Mutational analysis of a minibinder designed against a CopG family protein

The starting design is a 94-residue minibinder whose three helices lie against a largely helical stretch of its target, a bacterial ribbon-helix-helix protein of the CopG family. All structures and binding effects described here are computed predictions, not experimental results.

Target sequence: METRVVTSHLPADLAEKLDGLAERLDRPKGWIVKEAISSYVALEEERRRMTLEALADVAARRTHDHAEIEAWARALGKPKRKRRR

Starting binder sequence: GEEEFEQLEELLRLIEERLEELEREVEEDEEEDPPAAKQRLKLRARILLKDAGPFIRMAAEASSSGDDEEAEAAAAVARKMLFKAAEFIEKAAS

The two are predicted to dock like this:
């Protein structure tokens, strides 16, 4: 797999925290940086994908009624008390 | 009408409240790192909720300008995002 070097300067306090994290996890700092950037990029790609999907769904009339969402939202996080058995 | 957009804002707040409740329960109950999959689900829900707000405001502005087609389109996108956010919250809570 191809690799490419990217260089950035970190604020000193962040660099110190990265050093501590690397020690705590027993992982090279470069590994942590790669994992963090991979996660950030994946999240930004997911955000864009979710927006584009919502736009496409609406254009195709794959939409939802307010009452449908409201009923579902009110049930979210409901306690599971008084279960039989 | 303007009532519809107020109801969307209220629905957004309701779903945000459910996510906050879920986030508090996990923090209080767990002494270890939460599962990465659940963290990703909660983060996706948070993003969708943040992104839905602008569409609700766009819908309200378009409605007040008499552009009913644009208002309905923006509101439909907001509802879709709220639906997906609720779906991610349910998965994260299960």
């Amino acid at each position: 797999m191809e690799t490419r070097v990217v260089t950035s300067h970190l604020p000193a306090d962040l660099a110190e925290k990265l050093d501590g994290l690397a020690e705590r996890l027993d992982r090279p700092k470069g590994w942590i940086v790669k994992e963090a950037i991979s996660s950030y990029v994946a999240l930004e790609e997911e955000r864009r994908r979710m927006t584009l999907e919502a736009l496409a769904d609406v254009a195709a009339r794959r939409t939802h009624d307010h009452a449908e969402i409201e009923a579902w939202a009110r049930a979210l996080g409901k306690p599971k008390r008084k279960r039989r058995r | 009408g303007e009532e519809e957009f107020e109801q969307l804002e209220e629905l957004l707040r309701l779903i945000e409240e459910r996510l906050e409740e879920l986030e508090r329960e996990v923090e209080e109950d767990e002494e270890e790192d939460p599962p990465a999959a659940k963290q990703r689900l909660k983060l996706r829900a948070r993003i969708l909720l943040k992104d839905a707000g602008p569409f609700i405001r766009m819908a309200a502005e378009a409605s007040s300008s008499g552009d009913d087609e644009e208002a309905e389109a923006a509101a439909a996108v907001a509802r879709k995002m709220l639906f997906k956010a609720a779906e991610f919250i349910e998965k994260a809570a299960s």

Binder helix 1 uses Leu11, Leu14, Ile15 and Arg18 to cover the target from His66 to Leu76. Helix 2 surrounds target Met50, while its Arg44 and Asp51 form salt bridges with target Glu46 and Arg47, respectively. Helix 3 spans most of the site: its Lys80 pairs with target Asp57 and hydrogen-bonds to the loop at Arg62 and His64, and its Phe83 rests against target His64, Ile69 and Trp72. Each variant is built from and compared with the baseline, the best design so far, which is initially this one.

The first variant, R44V with I47A, ranks lower than the baseline. Val44 still touches target Met50 but cannot form the salt bridge to Glu46, and Ala47 keeps target Arg47 while losing Leu43 and Met50. Both the missing charge pair and the thinner packing along helix 2 may contribute.

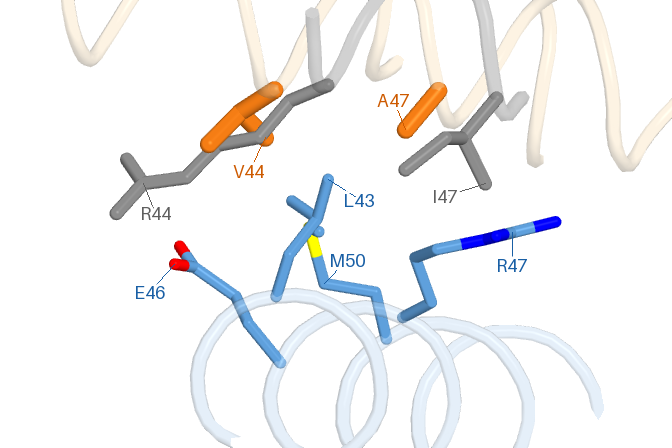
R44V and I47A beside target Leu43, Glu46, Arg47 and Met50, with old side chains in gray, new ones in orange and target residues in blue. In every panel, a dashed line is a polar contact in that particular model; a bond that most other predictions lack is treated as absent in the text.

Combining L14I, I15A and E90L is predicted to be damaging. On helix 1, Ile14 loses target Arg74 and the small Ala15 no longer reaches target Ala73. Leu90 stays against target Trp72 and Leu76 but cannot accept the tryptophan's hydrogen bond. Target His66 meanwhile exchanges binder Leu11 for Gln7.

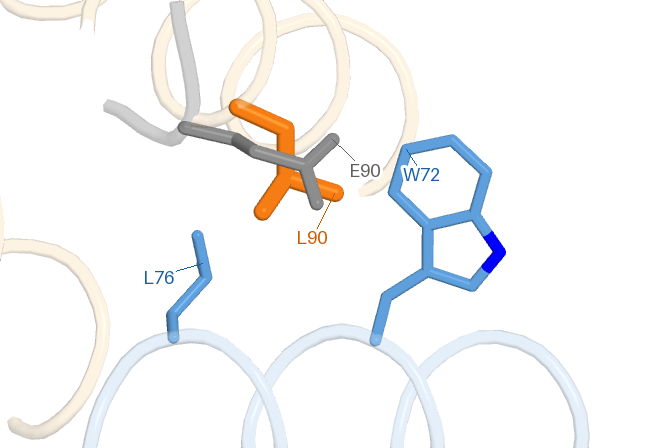
E90L beside target Trp72 and Leu76.

With K80E and F83E, the design scores far below the baseline. It has no reliable modelled placement, so only the old contacts offer clues. Glu80 would bring a negative charge toward target Asp57, and Glu83 would put a carboxylate where an aromatic ring covers target Ile69 and Trp72.

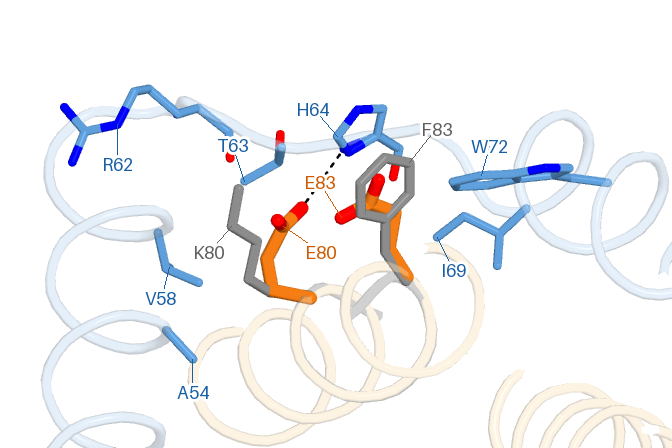
K80E and F83E with target Arg62, His64, Ile69 and Trp72.

The pair I47L and F83R ranks lower. Leucine matches isoleucine in size but branches differently, and Leu47 loses target Leu43 and Met50. Binder Arg83 retains the phenylalanine's neighbours, target His64, Ile69 and Trp72, although a flexible, charged chain may suit them less well. The two effects cannot be separated.

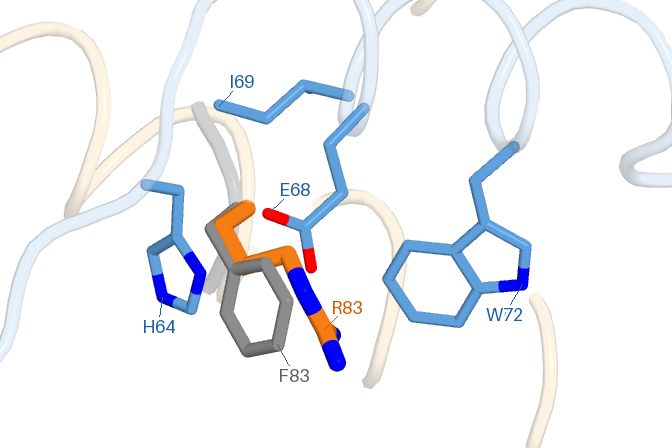
F83R among target His64, Glu68, Ile69 and Trp72.

Introducing R18K and A86E gives a variant that scores above the baseline. Lys18 stays against target Leu76 but gives up the arginine's hydrogen bonds to the target backbone. Where Ala86 touches only target Trp72, Glu86 also reaches target Ile69 and Ala73, hydrogen-bonds to the Ala73 backbone and forms a salt bridge with target Arg83. Filling this space plausibly outweighs the lost bonds. Both mutations enter the baseline.

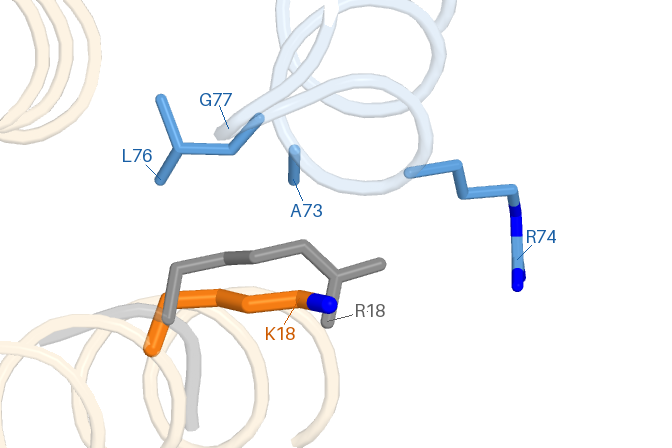
R18K near target Ala73, Arg74, Leu76 and Gly77.

Together, K80E, L82M and F83H are predicted to be severely damaging. Glu80 still hydrogen-bonds to target His64, but it sits close to target Asp57, probably turning an attraction into a repulsion. Met82 largely loses the leucine's contact with target Ile69, while His83 keeps a ring against target His64 and Ile69, albeit a smaller, more polar one.

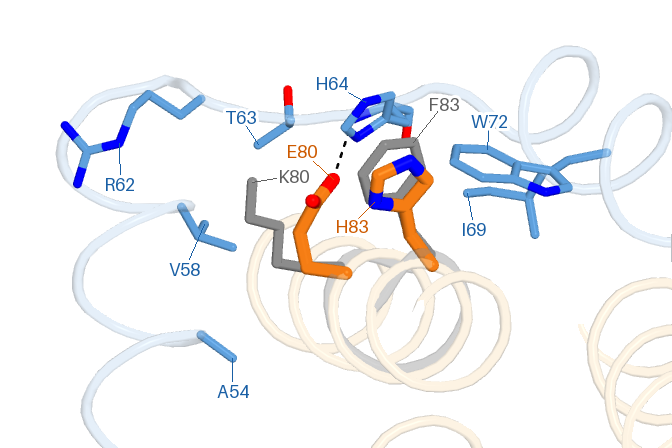
K80E and F83H with target Thr63, His64, Ile69 and Trp72.

A variant carrying L11S, V77F and R79H ranks far lower, and its position on the target is uncertain. Serine would remove much of the nonpolar surface that binder Leu11 offers to target His66, Ile69 and Glu70. Phe77 might crowd target Leu55 and Val58, and His79 may be too short to reach the backbone of target His64 as arginine does.

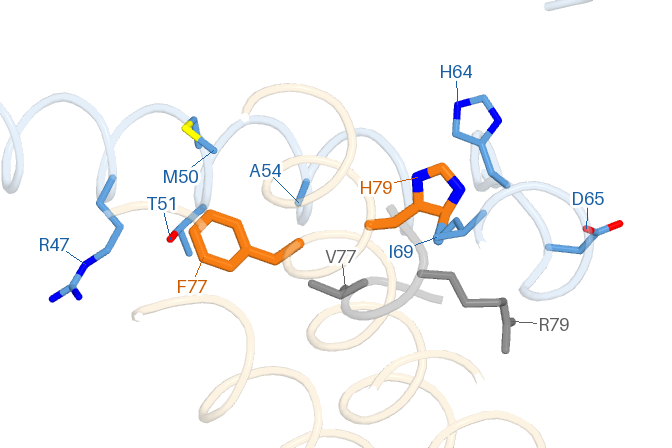
R79H and V77F with target Thr51, Ala54, His64, Asp65 and Ile69.

The combination of L8K, K80Y and E90L scores far below the baseline. No dependable complex emerges. In the baseline, binder Leu8 only grazes target His66 and Glu90 lies against target Trp72, whereas Lys80 ties target Asp57 to the adjacent loop. A bulky, neutral tyrosine could disrupt that network, though its effect is not isolated.

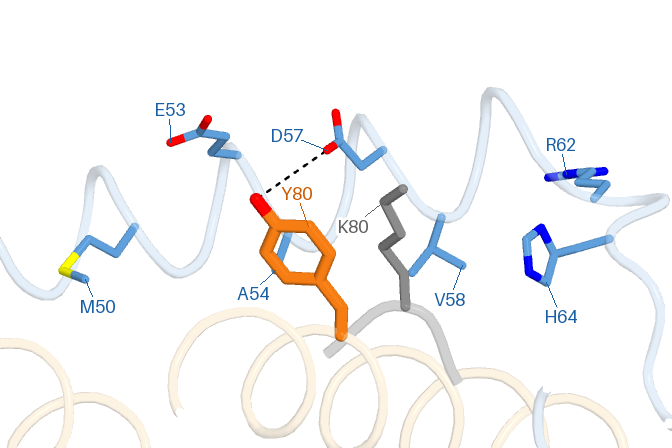
K80Y near target Ala54, Asp57, Arg62 and His64.

Making L48F, D51R and K80L at once is predicted to be highly damaging and leaves the binding geometry unresolved. Arg51 would face a like charge in target Arg47, and Leu80 could offer neither charge nor side-chain hydrogen bonds to target Asp57 and His64. Phe48 would also need more room beside target Met50.

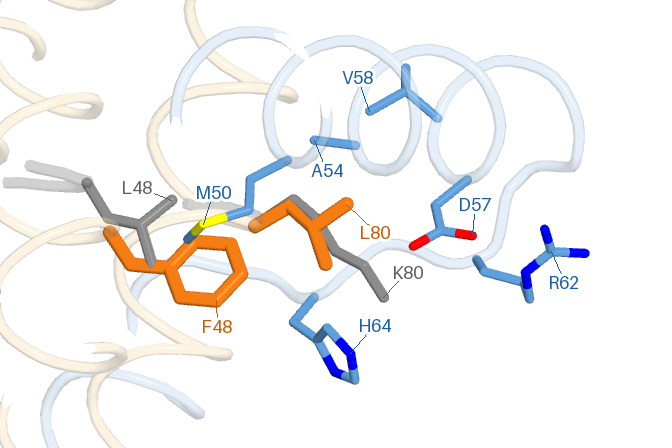
K80L and L48F with target Met50, Ala54, Asp57 and His64.

With D51L, F83R and I89L, the variant ranks far lower and cannot be placed with confidence. Leu51 would deprive target Arg47 of a polar partner, and the new binder arginine could repel target Arg83, which the baseline phenylalanine touches. Leu89 alters a side chain that rests on target Leu76, with unknown effect.

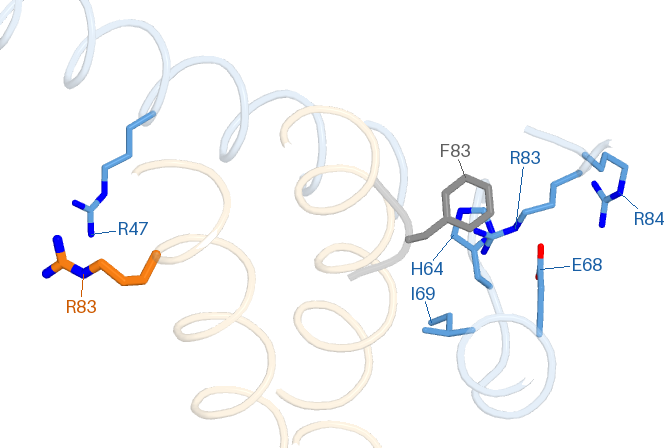
F83R, with the variant laid onto the baseline's pose, near target His64, Glu68, Ile69 and Arg83.

The set L11A, R44Q and E86K scores far below the baseline. The binder shifts, and Ala11 only brushes the target helix where leucine meets His66, Ile69 and Glu70. Gln44 trades the salt bridge with target Glu46 for a hydrogen bond. Lys86 retains only target Trp72, losing Ile69, Ala73 and the pairing with target Arg83. New contacts from binder Gln7 and Leu8 to target His66 apparently do not compensate.

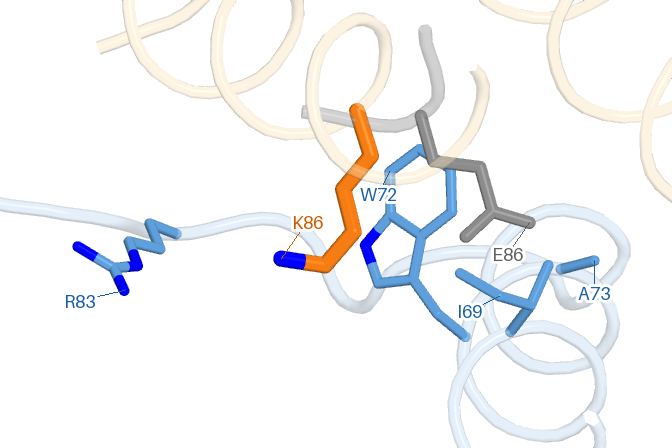
E86K beside target Ile69, Trp72, Ala73 and Arg83.

Pairing L11D with V77L is predicted to be strongly damaging, with no trustworthy arrangement of the two chains. Asp11 would place a charge against nonpolar target Ile69 and near acidic Glu70, a likely penalty. The larger Leu77 may also fit poorly against target Leu55 and Val58.

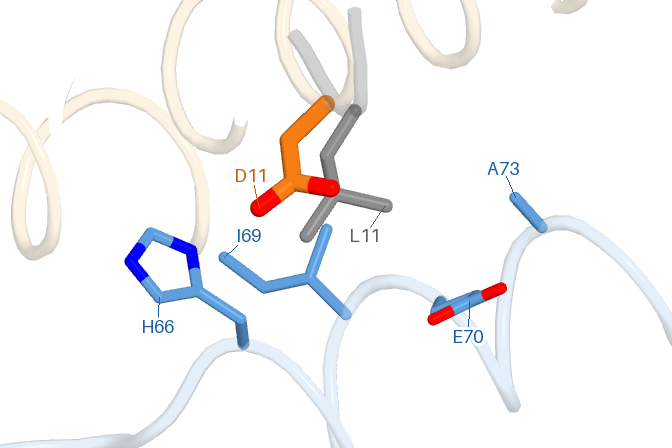
L11D with target His66, Ile69, Glu70 and Ala73.

The E86K and E90F variant ranks lower. Lys86 again touches only target Trp72, without the glutamate's backbone hydrogen bond or salt bridge. Phe90, despite its size, finds no stable partner, whereas Glu90 lies against target Trp72. This end of helix 3 thus appears less well seated.

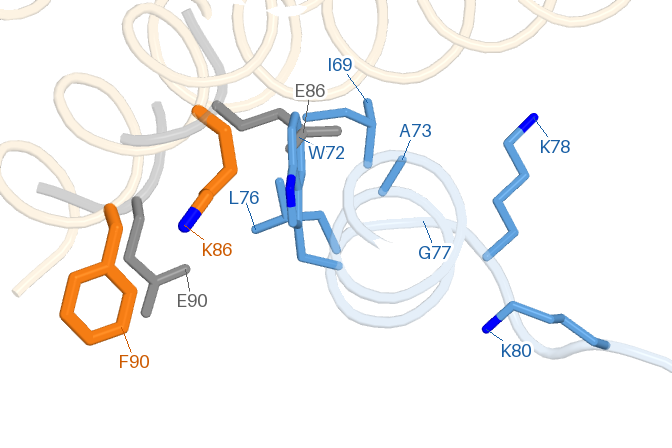
E86K and E90F near target Ile69, Trp72, Ala73 and Leu76.

Combining K18I, D51T and E86L is predicted to be advantageous. Ile18 lies against target Ala73 and Gly77 instead of Leu76, and Thr51 replaces the salt bridge to target Arg47 with a hydrogen bond. Leu86 gives up the glutamate's polar bonds but contacts target Leu76 as well as Ile69, Trp72 and Ala73. Better nonpolar coverage of this helix is a reasonable explanation, although no single mutation can be credited. All three are carried into the baseline.

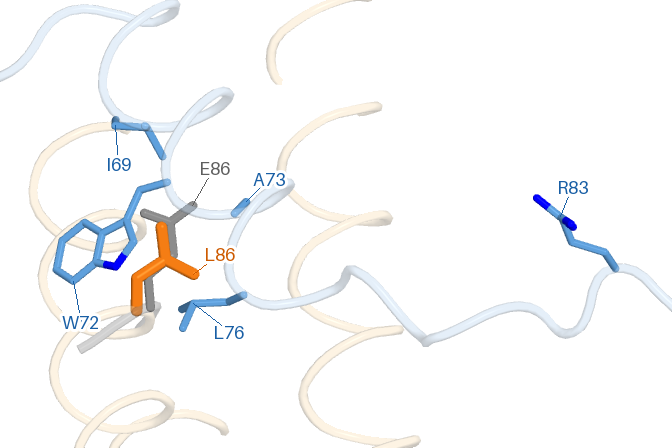
E86L among target Ile69, Trp72, Ala73, Leu76 and Arg83.

With K80Q and F83W, the design ranks about level with the baseline, which is retained. Gln80 hydrogen-bonds to target Asp57 but loses the salt bridge and the bonds to the target loop. Trp83 makes its own hydrogen bond to target His64 and extends the ring's packing to Glu68. A gain at one position may offset a loss at the other.

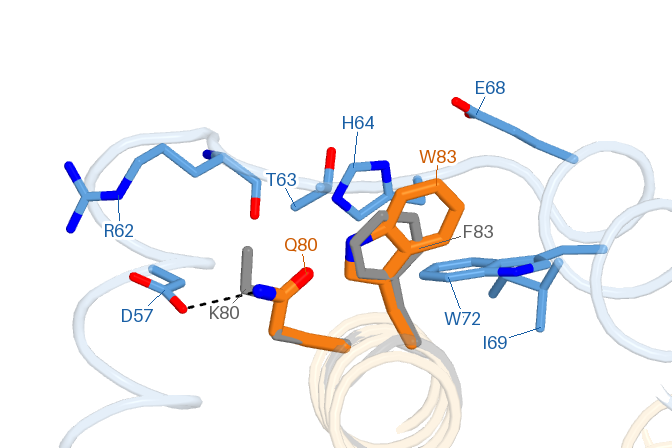
K80Q and F83W with target Asp57, His64, Glu68, Ile69 and Trp72.

Mutations L48A and R79N together score below the baseline. Ala48 scarcely reaches target Met50, which also loses binder Arg44 while gaining Met81. Asn79 keeps target Ile69 but loses Asp65, His66 and the hydrogen bond to the His64 backbone. Both replacements seem too short to do the work of the originals.

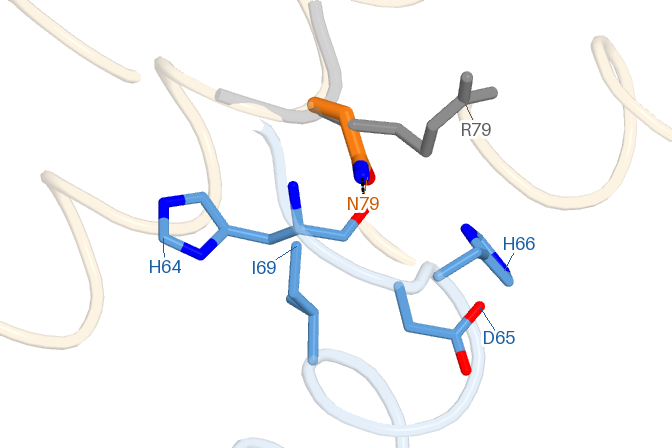
R79N beside target His64, Asp65, His66 and Ile69.

The triple mutation K80Q, F83W and E87G is predicted to be tolerated, with no clear change, and is not adopted. Gln80 and Trp83 make the same contacts as before, while Gly87 nearly loses touch with target Trp72. Since the pair fares similarly without E87G, the binder's Glu87 side chain appears to add little in this setting.

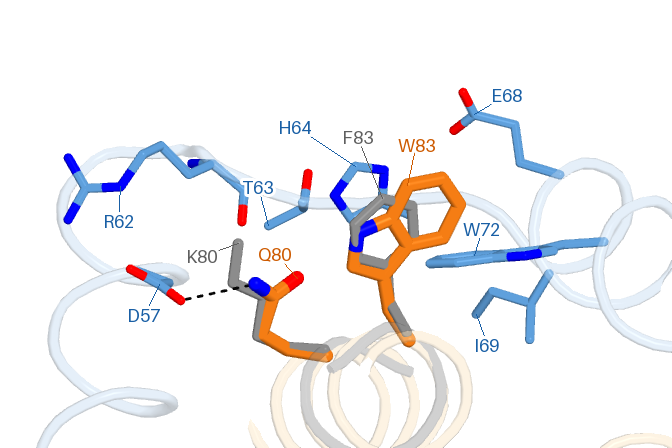
K80Q and F83W in the triple variant, near target Asp57, His64, Glu68 and Trp72.

A variant with I18R and F83R ranks lower. Arg18 hydrogen-bonds to the backbone of target Ala73, and binder Arg83 bonds to target His64 while still touching Ile69 and Trp72. Binder Leu86, however, loses target Leu76. The contacts explain the result only partly; the cost of drawing charged groups out of water may exceed the value of the added bonds.

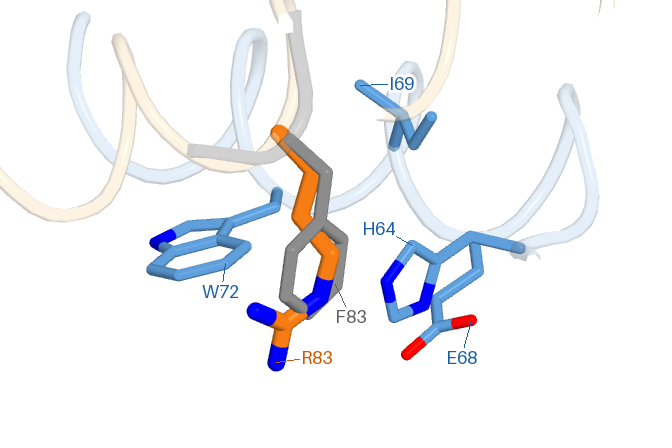
F83R with target His64, Glu68, Ile69 and Trp72.

Introducing R40F, F83W and E90S leaves the ranking essentially unchanged, and the baseline stands. Binder position 40 has no persistent target contact with either side chain. Trp83 adds target Glu68 to the ring's neighbours, here without a hydrogen bond to His64, and Ser90 keeps target Leu76 but loses Trp72. These changes may be individually small or may cancel.

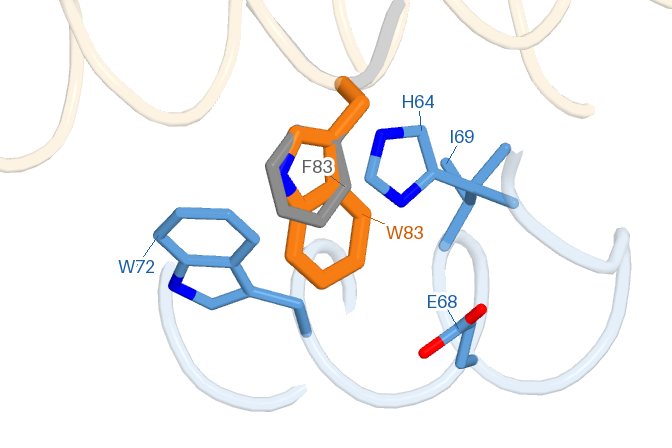
F83W beside target His64, Glu68, Ile69 and Trp72.

The best design overall is the K18I, D51T and E86L variant, which differs from the start by R18I, D51T and A86L. It ranks higher than the starting design, and its interface is predicted with confidence.

Final binder sequence: GEEEFEQLEELLRLIEEILEELEREVEEDEEEDPPAAKQRLKLRARILLKTAGPFIRMAAEASSSGDDEEAEAAAAVARKMLFKALEFIEKAAS

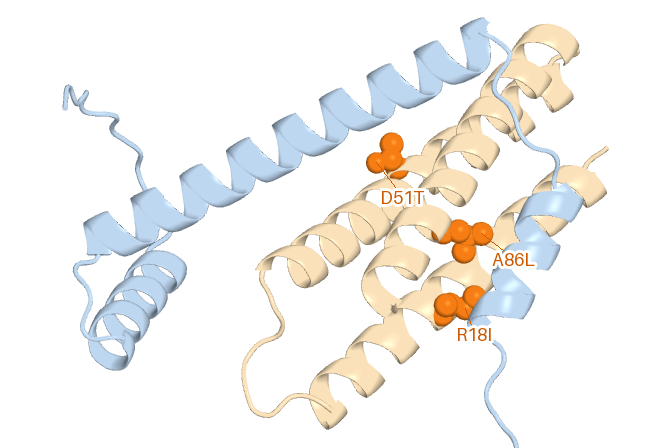
The whole final complex, with the target in pale blue, the binder in pale orange and side chains that differ from the start as orange spheres.

Because every variant combines mutations, preferences at single positions remain inferences. The predictions favor nonpolar coverage of the target helix bearing Ile69, Trp72, Ala73 and Leu76, with leucine at binder positions 11, 14 and 86, isoleucine at 18, and phenylalanine or tryptophan at 83. Beside target Asp57 and the His64 loop, they favor long hydrogen-bond donors, namely binder Arg79 and Lys80, with Gln80 tolerated alongside Trp83. On helix 2, they favor keeping Ile47 and Leu48 against target Met50, Arg44 opposite target Glu46, and a small polar residue, threonine or aspartate, at position 51 facing target Arg47.

Binder positions 40 and 87 appear more permissive. The predictions disfavor designs with small or acidic residues at binder position 11, glutamate or hydrophobic residues at 80, charged residues at 83 or lysine at 86, as well as those that enlarge Val77 or shorten the side chains around target Met50.